# Designing a minibinder against an FeS-binding protein

An exposed strand edge poses a double chemical problem: its backbone amides and carbonyls need hydrogen-bond partners when water is displaced, while the nonpolar side chains beside it need a surface of matching shape. The site on this target, an FeS-binding protein from Actinomycetota, combined such an edge with a helix and several loops. All structures and binding effects described here were computed, and none of the binders was made or tested.

Target sequence: MHAHVEGAHPVASIRVRLTFPEDLVREPIVHRLSTEHDVVCNIRRADVRDRTGWVILEISGDADHLVDVRRWLEDTGVRVDDLEPYLL

Starting minibinder, 94 residues: SKKYLYVAQAFKGNYGKLFFLREKEDGVFEGISGIISKKEIKKLSPEIKKILKESSKVFAENGLAALVSPELKKIMEKNQDILMDFLNELLANQ

In the starting model, the binder's third strand and the loop before it paired with the backbone of target R44, A46 and V48. Binder F19 and L21 covered target I43, while the binder's third helix lay against target F20, V25 and V48.

1. The replacement V68I, in the binder's third helix, raised predicted affinity. Valine had rested against target V48, and isoleucine, one carbon larger, kept that contact and also reached target R49. The added reach probably outweighed the loss of packing between binder F29 and target A46. This mutant became the running best.

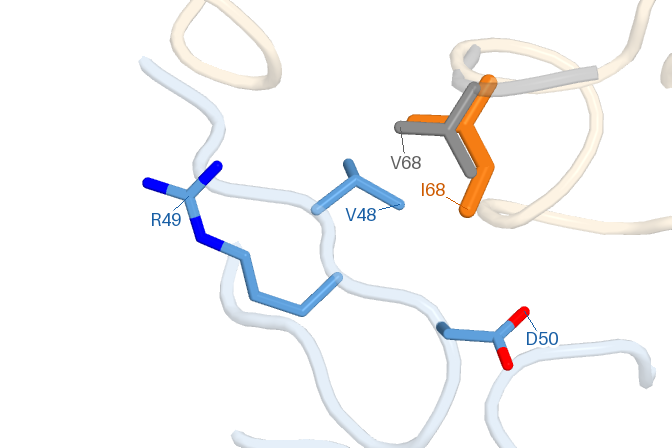
V68I is shown beside target V48, R49 and D50, with the old side chain in gray, the new one in orange and target residues in blue. Only one of the repeated predictions is pictured each time, with dashes for its possible hydrogen bonds; only those that persist from model to model count as bonds in the text.

2. Together, F59P in the second helix and G63Q in the following loop made predicted affinity far lower. Both original residues had only grazed the target near P28, yet the mutant could not be placed reliably on the target at all. Proline can break a helix, and glutamine disfavors some backbone angles open to glycine, so either might have distorted this segment. Neither was kept.

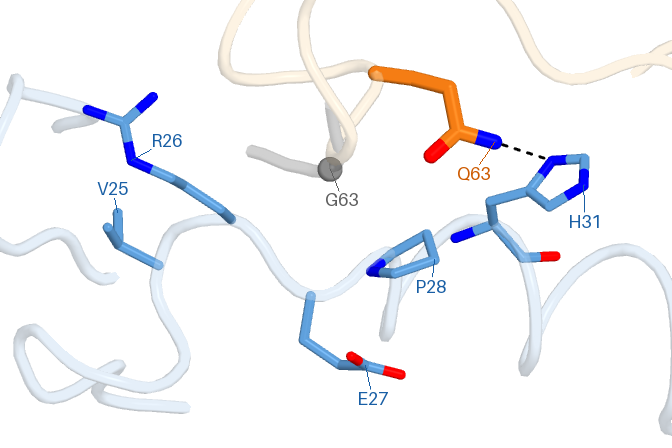
G63Q is shown with target V25, R26, E27, P28 and H31.

3. K17Q, in the second strand, was predicted to boost binding. Lysine had lain against target V40 and N42. Glutamine still touched V40 and formed hydrogen bonds to the backbone of target S34, V39 and C41. Its amide can both donate and accept hydrogen bonds, whereas lysine's charged tip only donates, which probably made it a better partner for exposed backbone. Binder S33 and I35 also gained contact with target N42 and V40, respectively. K17Q was carried forward.

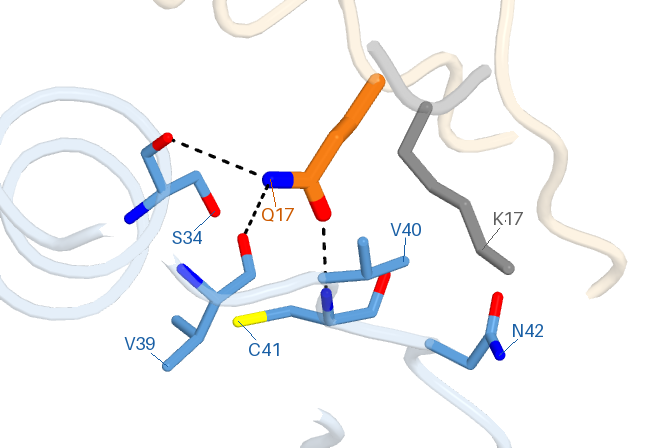
K17Q appears among target S34, V39, V40, C41 and N42.

4. The predicted effect of A8L in the first strand plus V58I in the second helix was positive. Neither position held a consistent target contact before or after. Nearby, however, binder A10 now met target H31 and binder F59 met target V30 and H31, while binder K12 lost packing against target H37 and D38. The larger side chains may have adjusted the binder's internal packing, though their separate contributions were unknown. Both joined the running best.

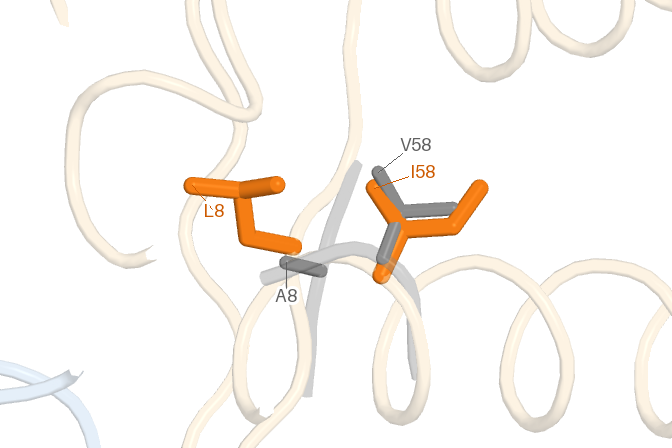
A8L and V58I are shown, with no target residue close enough to draw.

5. F86L, in the fourth helix, left predicted affinity about the same. Neither side chain engaged the target steadily, and the binder apparently tolerated a smaller nonpolar residue there. The running best retained F86.

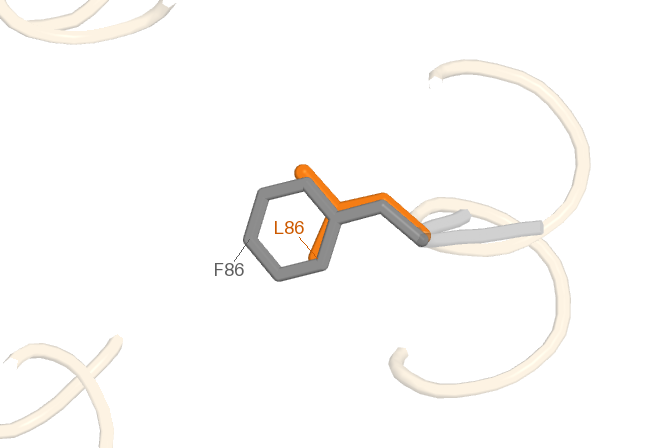
F86L is shown without target residues, as none lies nearby.

6. Combining K12S in the first strand with V28S in the third had a neutral predicted effect. Binder S12 still touched target T35 but lacked lysine's salt bridge to target D38 and its hydrogen bond to the H37 backbone. Binder S28 settled against target D47, which valine had only brushed. Binder G27 lost its backbone bond to target V48, binder I68 left target R49, and binder K24 approached the similarly charged target R45. The pair was not adopted.

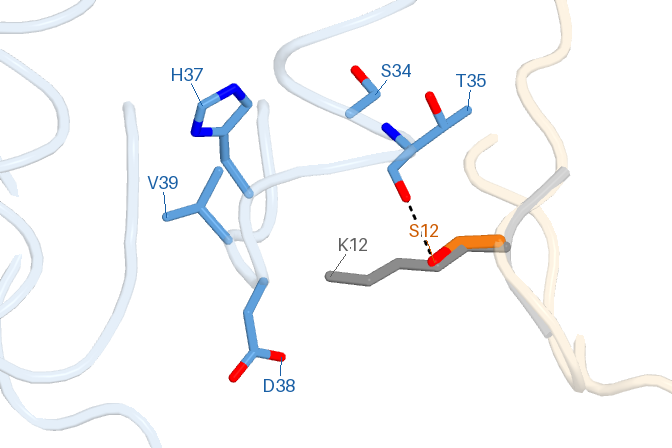
K12S is shown near target T35, H37 and D38.

7. K12S alone made no appreciable difference to predicted binding, and K12 stayed. The bonds to target D38 and H37 again disappeared while the T35 contact remained. Surface salt bridges often contribute little because water already satisfies both charges well, which may have been the case here.

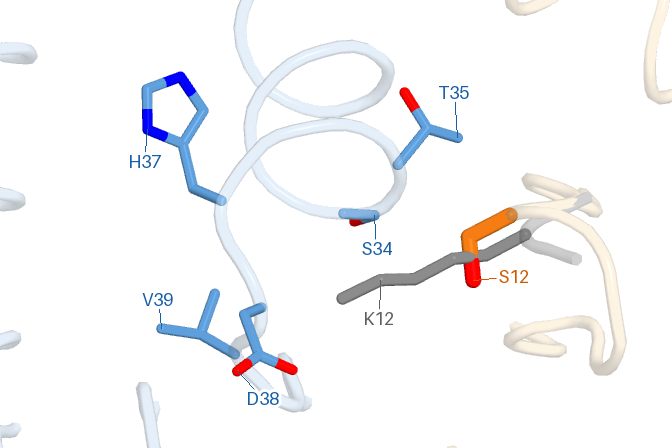
The single replacement K12S appears with target S34, T35, H37, D38 and V39.

8. With V28S alone, predicted affinity was essentially unchanged. Serine again met target D47, with the same shifts at binder K24, G27 and I68, and binder L64 traded target V48 for V30. Because both single replacements were neutral, their combination had probably not hidden a gain behind a loss. V28 was retained.

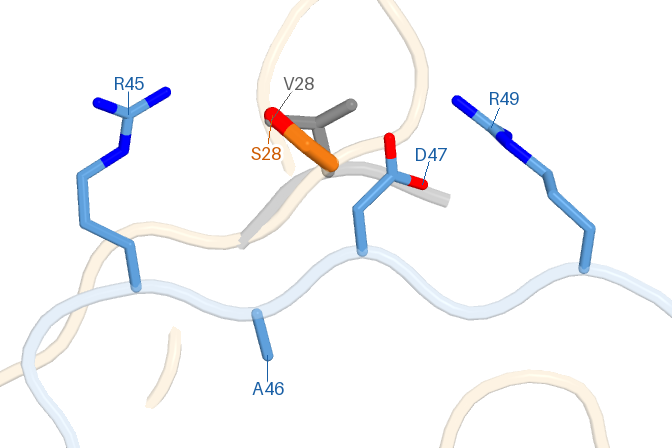
V28S is shown alongside target R45, A46, D47 and R49.

9. F59V, in the second helix, was predicted to diminish binding. The phenyl ring had covered target V30 and H31, whereas valine only skimmed P28 and H31, and binder A10 lost its H31 contact too. Valine was probably too short to fill the space against the target helix. The running best kept F59.

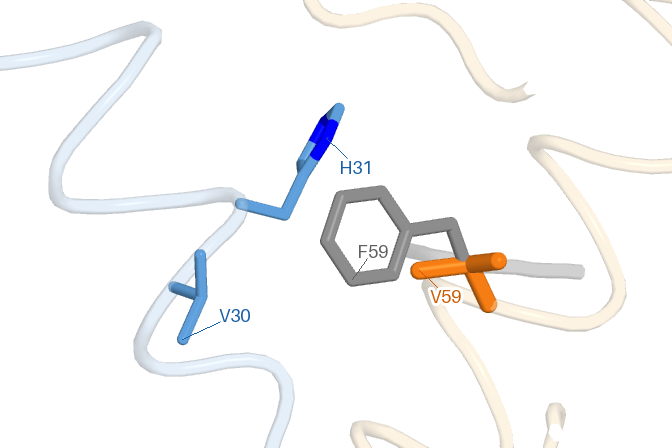
F59V is shown facing target V30 and H31.

10. Predicted affinity held roughly level with I35A, in the third strand. Alanine gave up most of isoleucine's contact with target V40, and binder Q17 lost its hydrogen bond to target S34. Neither interaction therefore seemed essential, but the mutant offered no gain and was set aside.

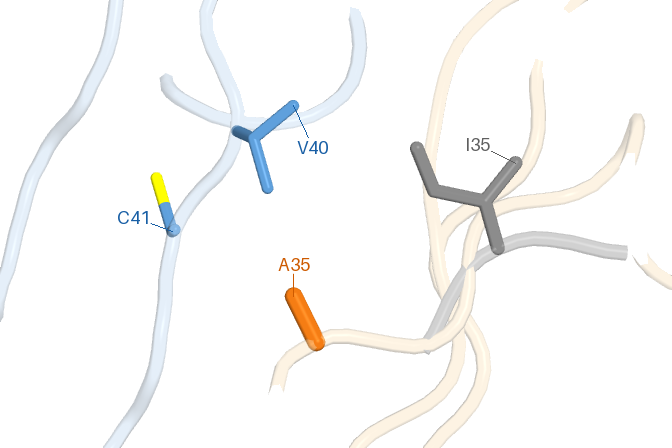
I35A is shown with target V40 and C41, the old binder superimposed on the new pose.

11. L21M, in the second strand, neither raised nor lowered predicted affinity appreciably. Methionine lay against target I43 as leucine had, suggesting that either medium-sized nonpolar side chain could cover this patch. L21 remained.

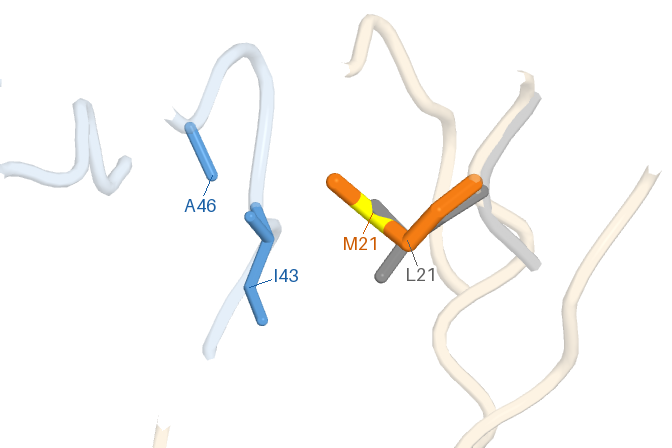
L21M appears next to target I43 and A46.

12. For L67Y, in the third helix, the predicted effect was strongly negative. Both residues touched target V48, so the contacts did not explain the drop. A rigid ring ending in a hydroxyl may have fitted poorly where leucine had sat. The replacement was discarded.

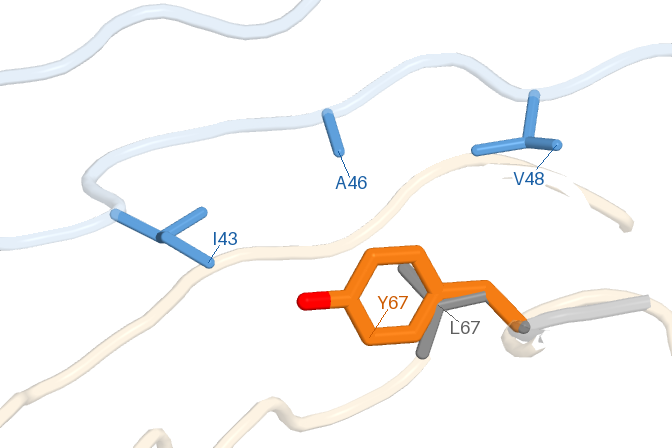
L67Y is shown with target I43, A46 and V48.

13. The mutant carrying S33E in the third strand and L67I in the third helix had lower predicted affinity. Serine had hydrogen-bonded to target N42 and the backbone of I43. Glutamate instead reached target M1 and H2 and formed a salt bridge with R44, while binder I67 preserved the contact with target V48. The lost strand bonds or isoleucine's different branching could have been responsible, and neither replacement was tried alone. Both were dropped.

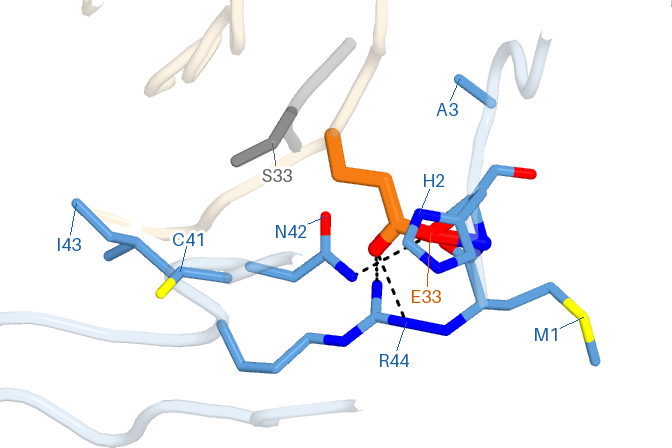
S33E is shown with target M1, H2, N42, I43 and R44.

14. Y4S, in a loop near the binder's N-terminus, together with K12S gave about the same predicted affinity as the running best. Position 4 had no lasting target contact with either residue, and binder S12 once more kept only target T35. Neither replacement was carried forward.

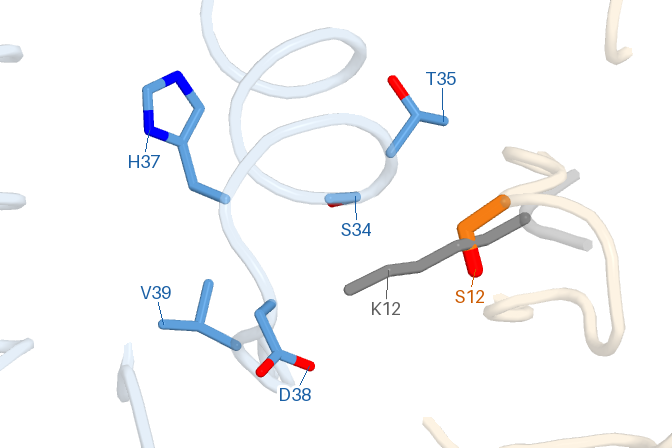
K12S is drawn beside the target stretch containing T35, H37 and D38.

15. L64F, at the start of the third helix, lowered predicted affinity. Leucine had nestled among target F20, V48 and V55 while its backbone hydrogen-bonded to that of target V25. Phenylalanine kept the nonpolar contacts and added target I43, but the V25 bond was lost. The larger ring may have pushed the helix end out of position. L64 was retained.

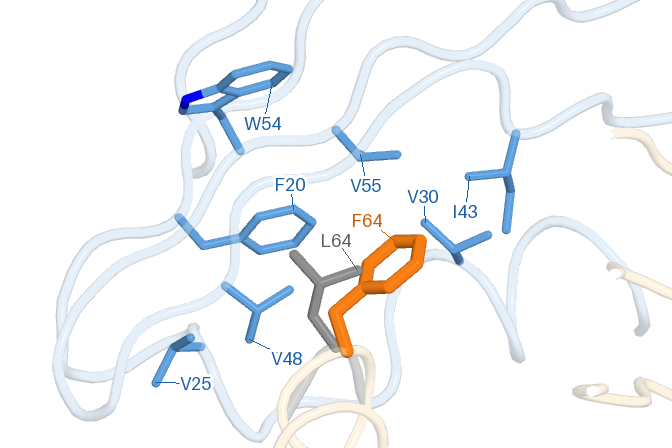
L64F is shown amid target F20, V25, I43, V48 and V55.

16. A10H, in the first strand, had a negative predicted effect. Alanine had fitted against target H31, whereas histidine made only glancing contact with S34 and T35. Binder Q17 also lost its bonds to the backbone of target S34 and V39, suggesting that the extra bulk disturbed the neighboring fit. The running best kept alanine.

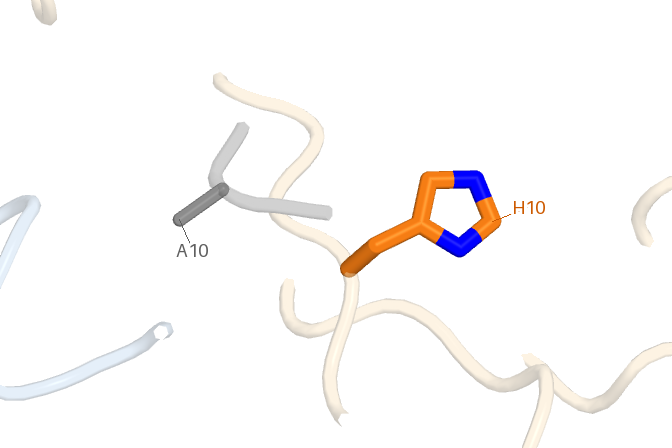
A10H is shown with the old binder overlaid on the new pose and no target residue near enough to draw.

17. With L64Q, predicted binding stayed about where it was. Glutamine touched target F20 and V30 and preserved the backbone bond to V25, while its side chain hydrogen-bonded to the backbone of target L24, V25, E27, I29 and V30. These polar interactions may have compensated for the lost packing with target V48 and V55, so the position did not appear to require a nonpolar residue. Leucine stayed in the running best.

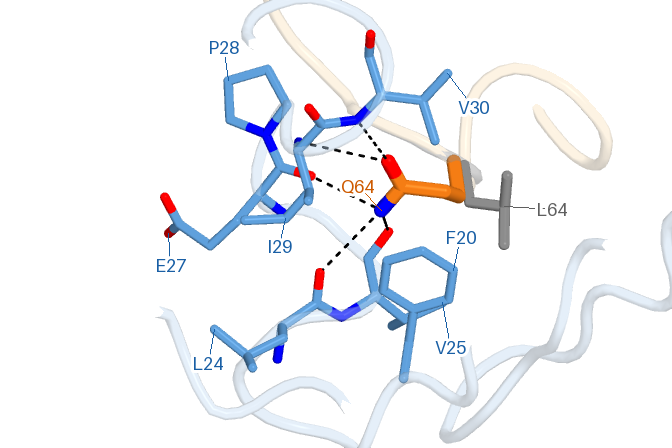
L64Q appears with target F20, L24, V25, E27, I29 and V30.

18. G63Y, in the loop before the third helix, was predicted to diminish binding sharply. Tyrosine pressed against target E27, P28 and H31, in a region glycine had scarcely reached. Meanwhile, binder A10, Q17 and F59 lost their interactions with target H31, S34 and V30, respectively. The ring may have wedged the surfaces apart, or the turn may have needed glycine's flexibility. G63 was kept.

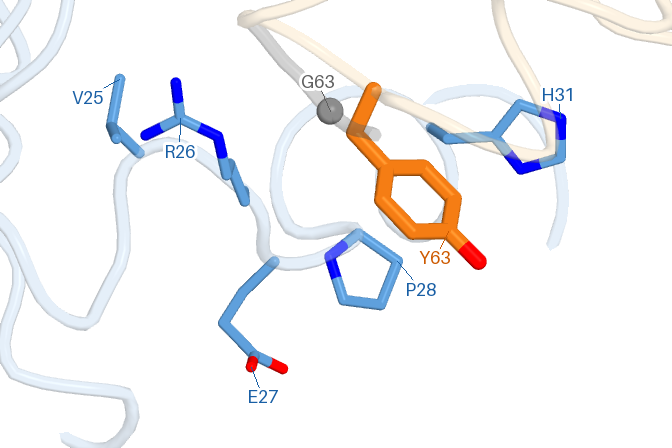
G63Y is shown with target V25, R26, E27, P28 and H31.

19. With F29Y in the third strand and L67Y in the third helix, predicted affinity was much lower. Binder Y29 kept the backbone bond to target A46 and added packing against it, while binder Y67 still touched target V48. L67Y alone had caused a large drop and was the likely cause here, leaving the effect of F29Y unresolved. Neither was adopted.

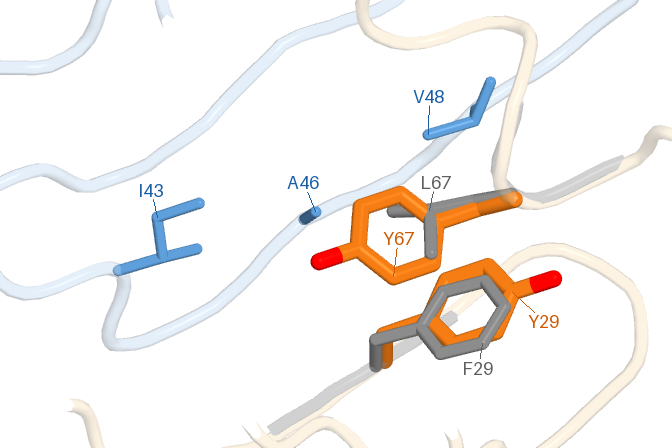
F29Y and L67Y are shown around target I43, A46 and V48.

The overall best design was mutant 4, which carried A8L, K17Q, V58I and V68I. Its predicted affinity was far higher than that of the starting design, and its interface was modelled with confidence.

Final sequence: SKKYLYVLQAFKGNYGQLFFLREKEDGVFEGISGIISKKEIKKLSPEIKKILKESSKIFAENGLAALISPELKKIMEKNQDILMDFLNELLANQ

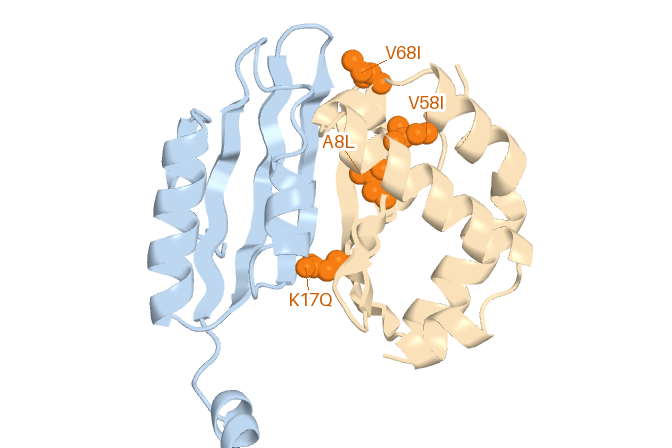
The whole final complex is shown with the target in pale blue, the binder in pale orange and the side chains that differ from the start as orange spheres.

Against this target, the predictions favored a binder that paired with the strand edge through F29, G31 and S33 and offered an amide at position 17 to the target backbone near V39 and C41. They favored well-fitted nonpolar side chains around that framework: leucine or methionine at binder position 21, beside F19 and over target I43; leucine at 67 and isoleucine at 68 against target V48; and phenylalanine at 59 against target V30 and H31. Binder L8 and I58 helped as a pair, apparently indirectly. Binder position 64 accepted leucine or glutamine, both of which preserved the backbone bond to target V25, while positions 12, 28 and 35 tolerated smaller residues.

The predictions argued against shrinking binder F59 to valine and against putting bulky rings at binder positions 10, 63, 64 and 67. Alanine at 10 and glycine at 63 were preferred, probably because they let the surrounding surfaces sit close together.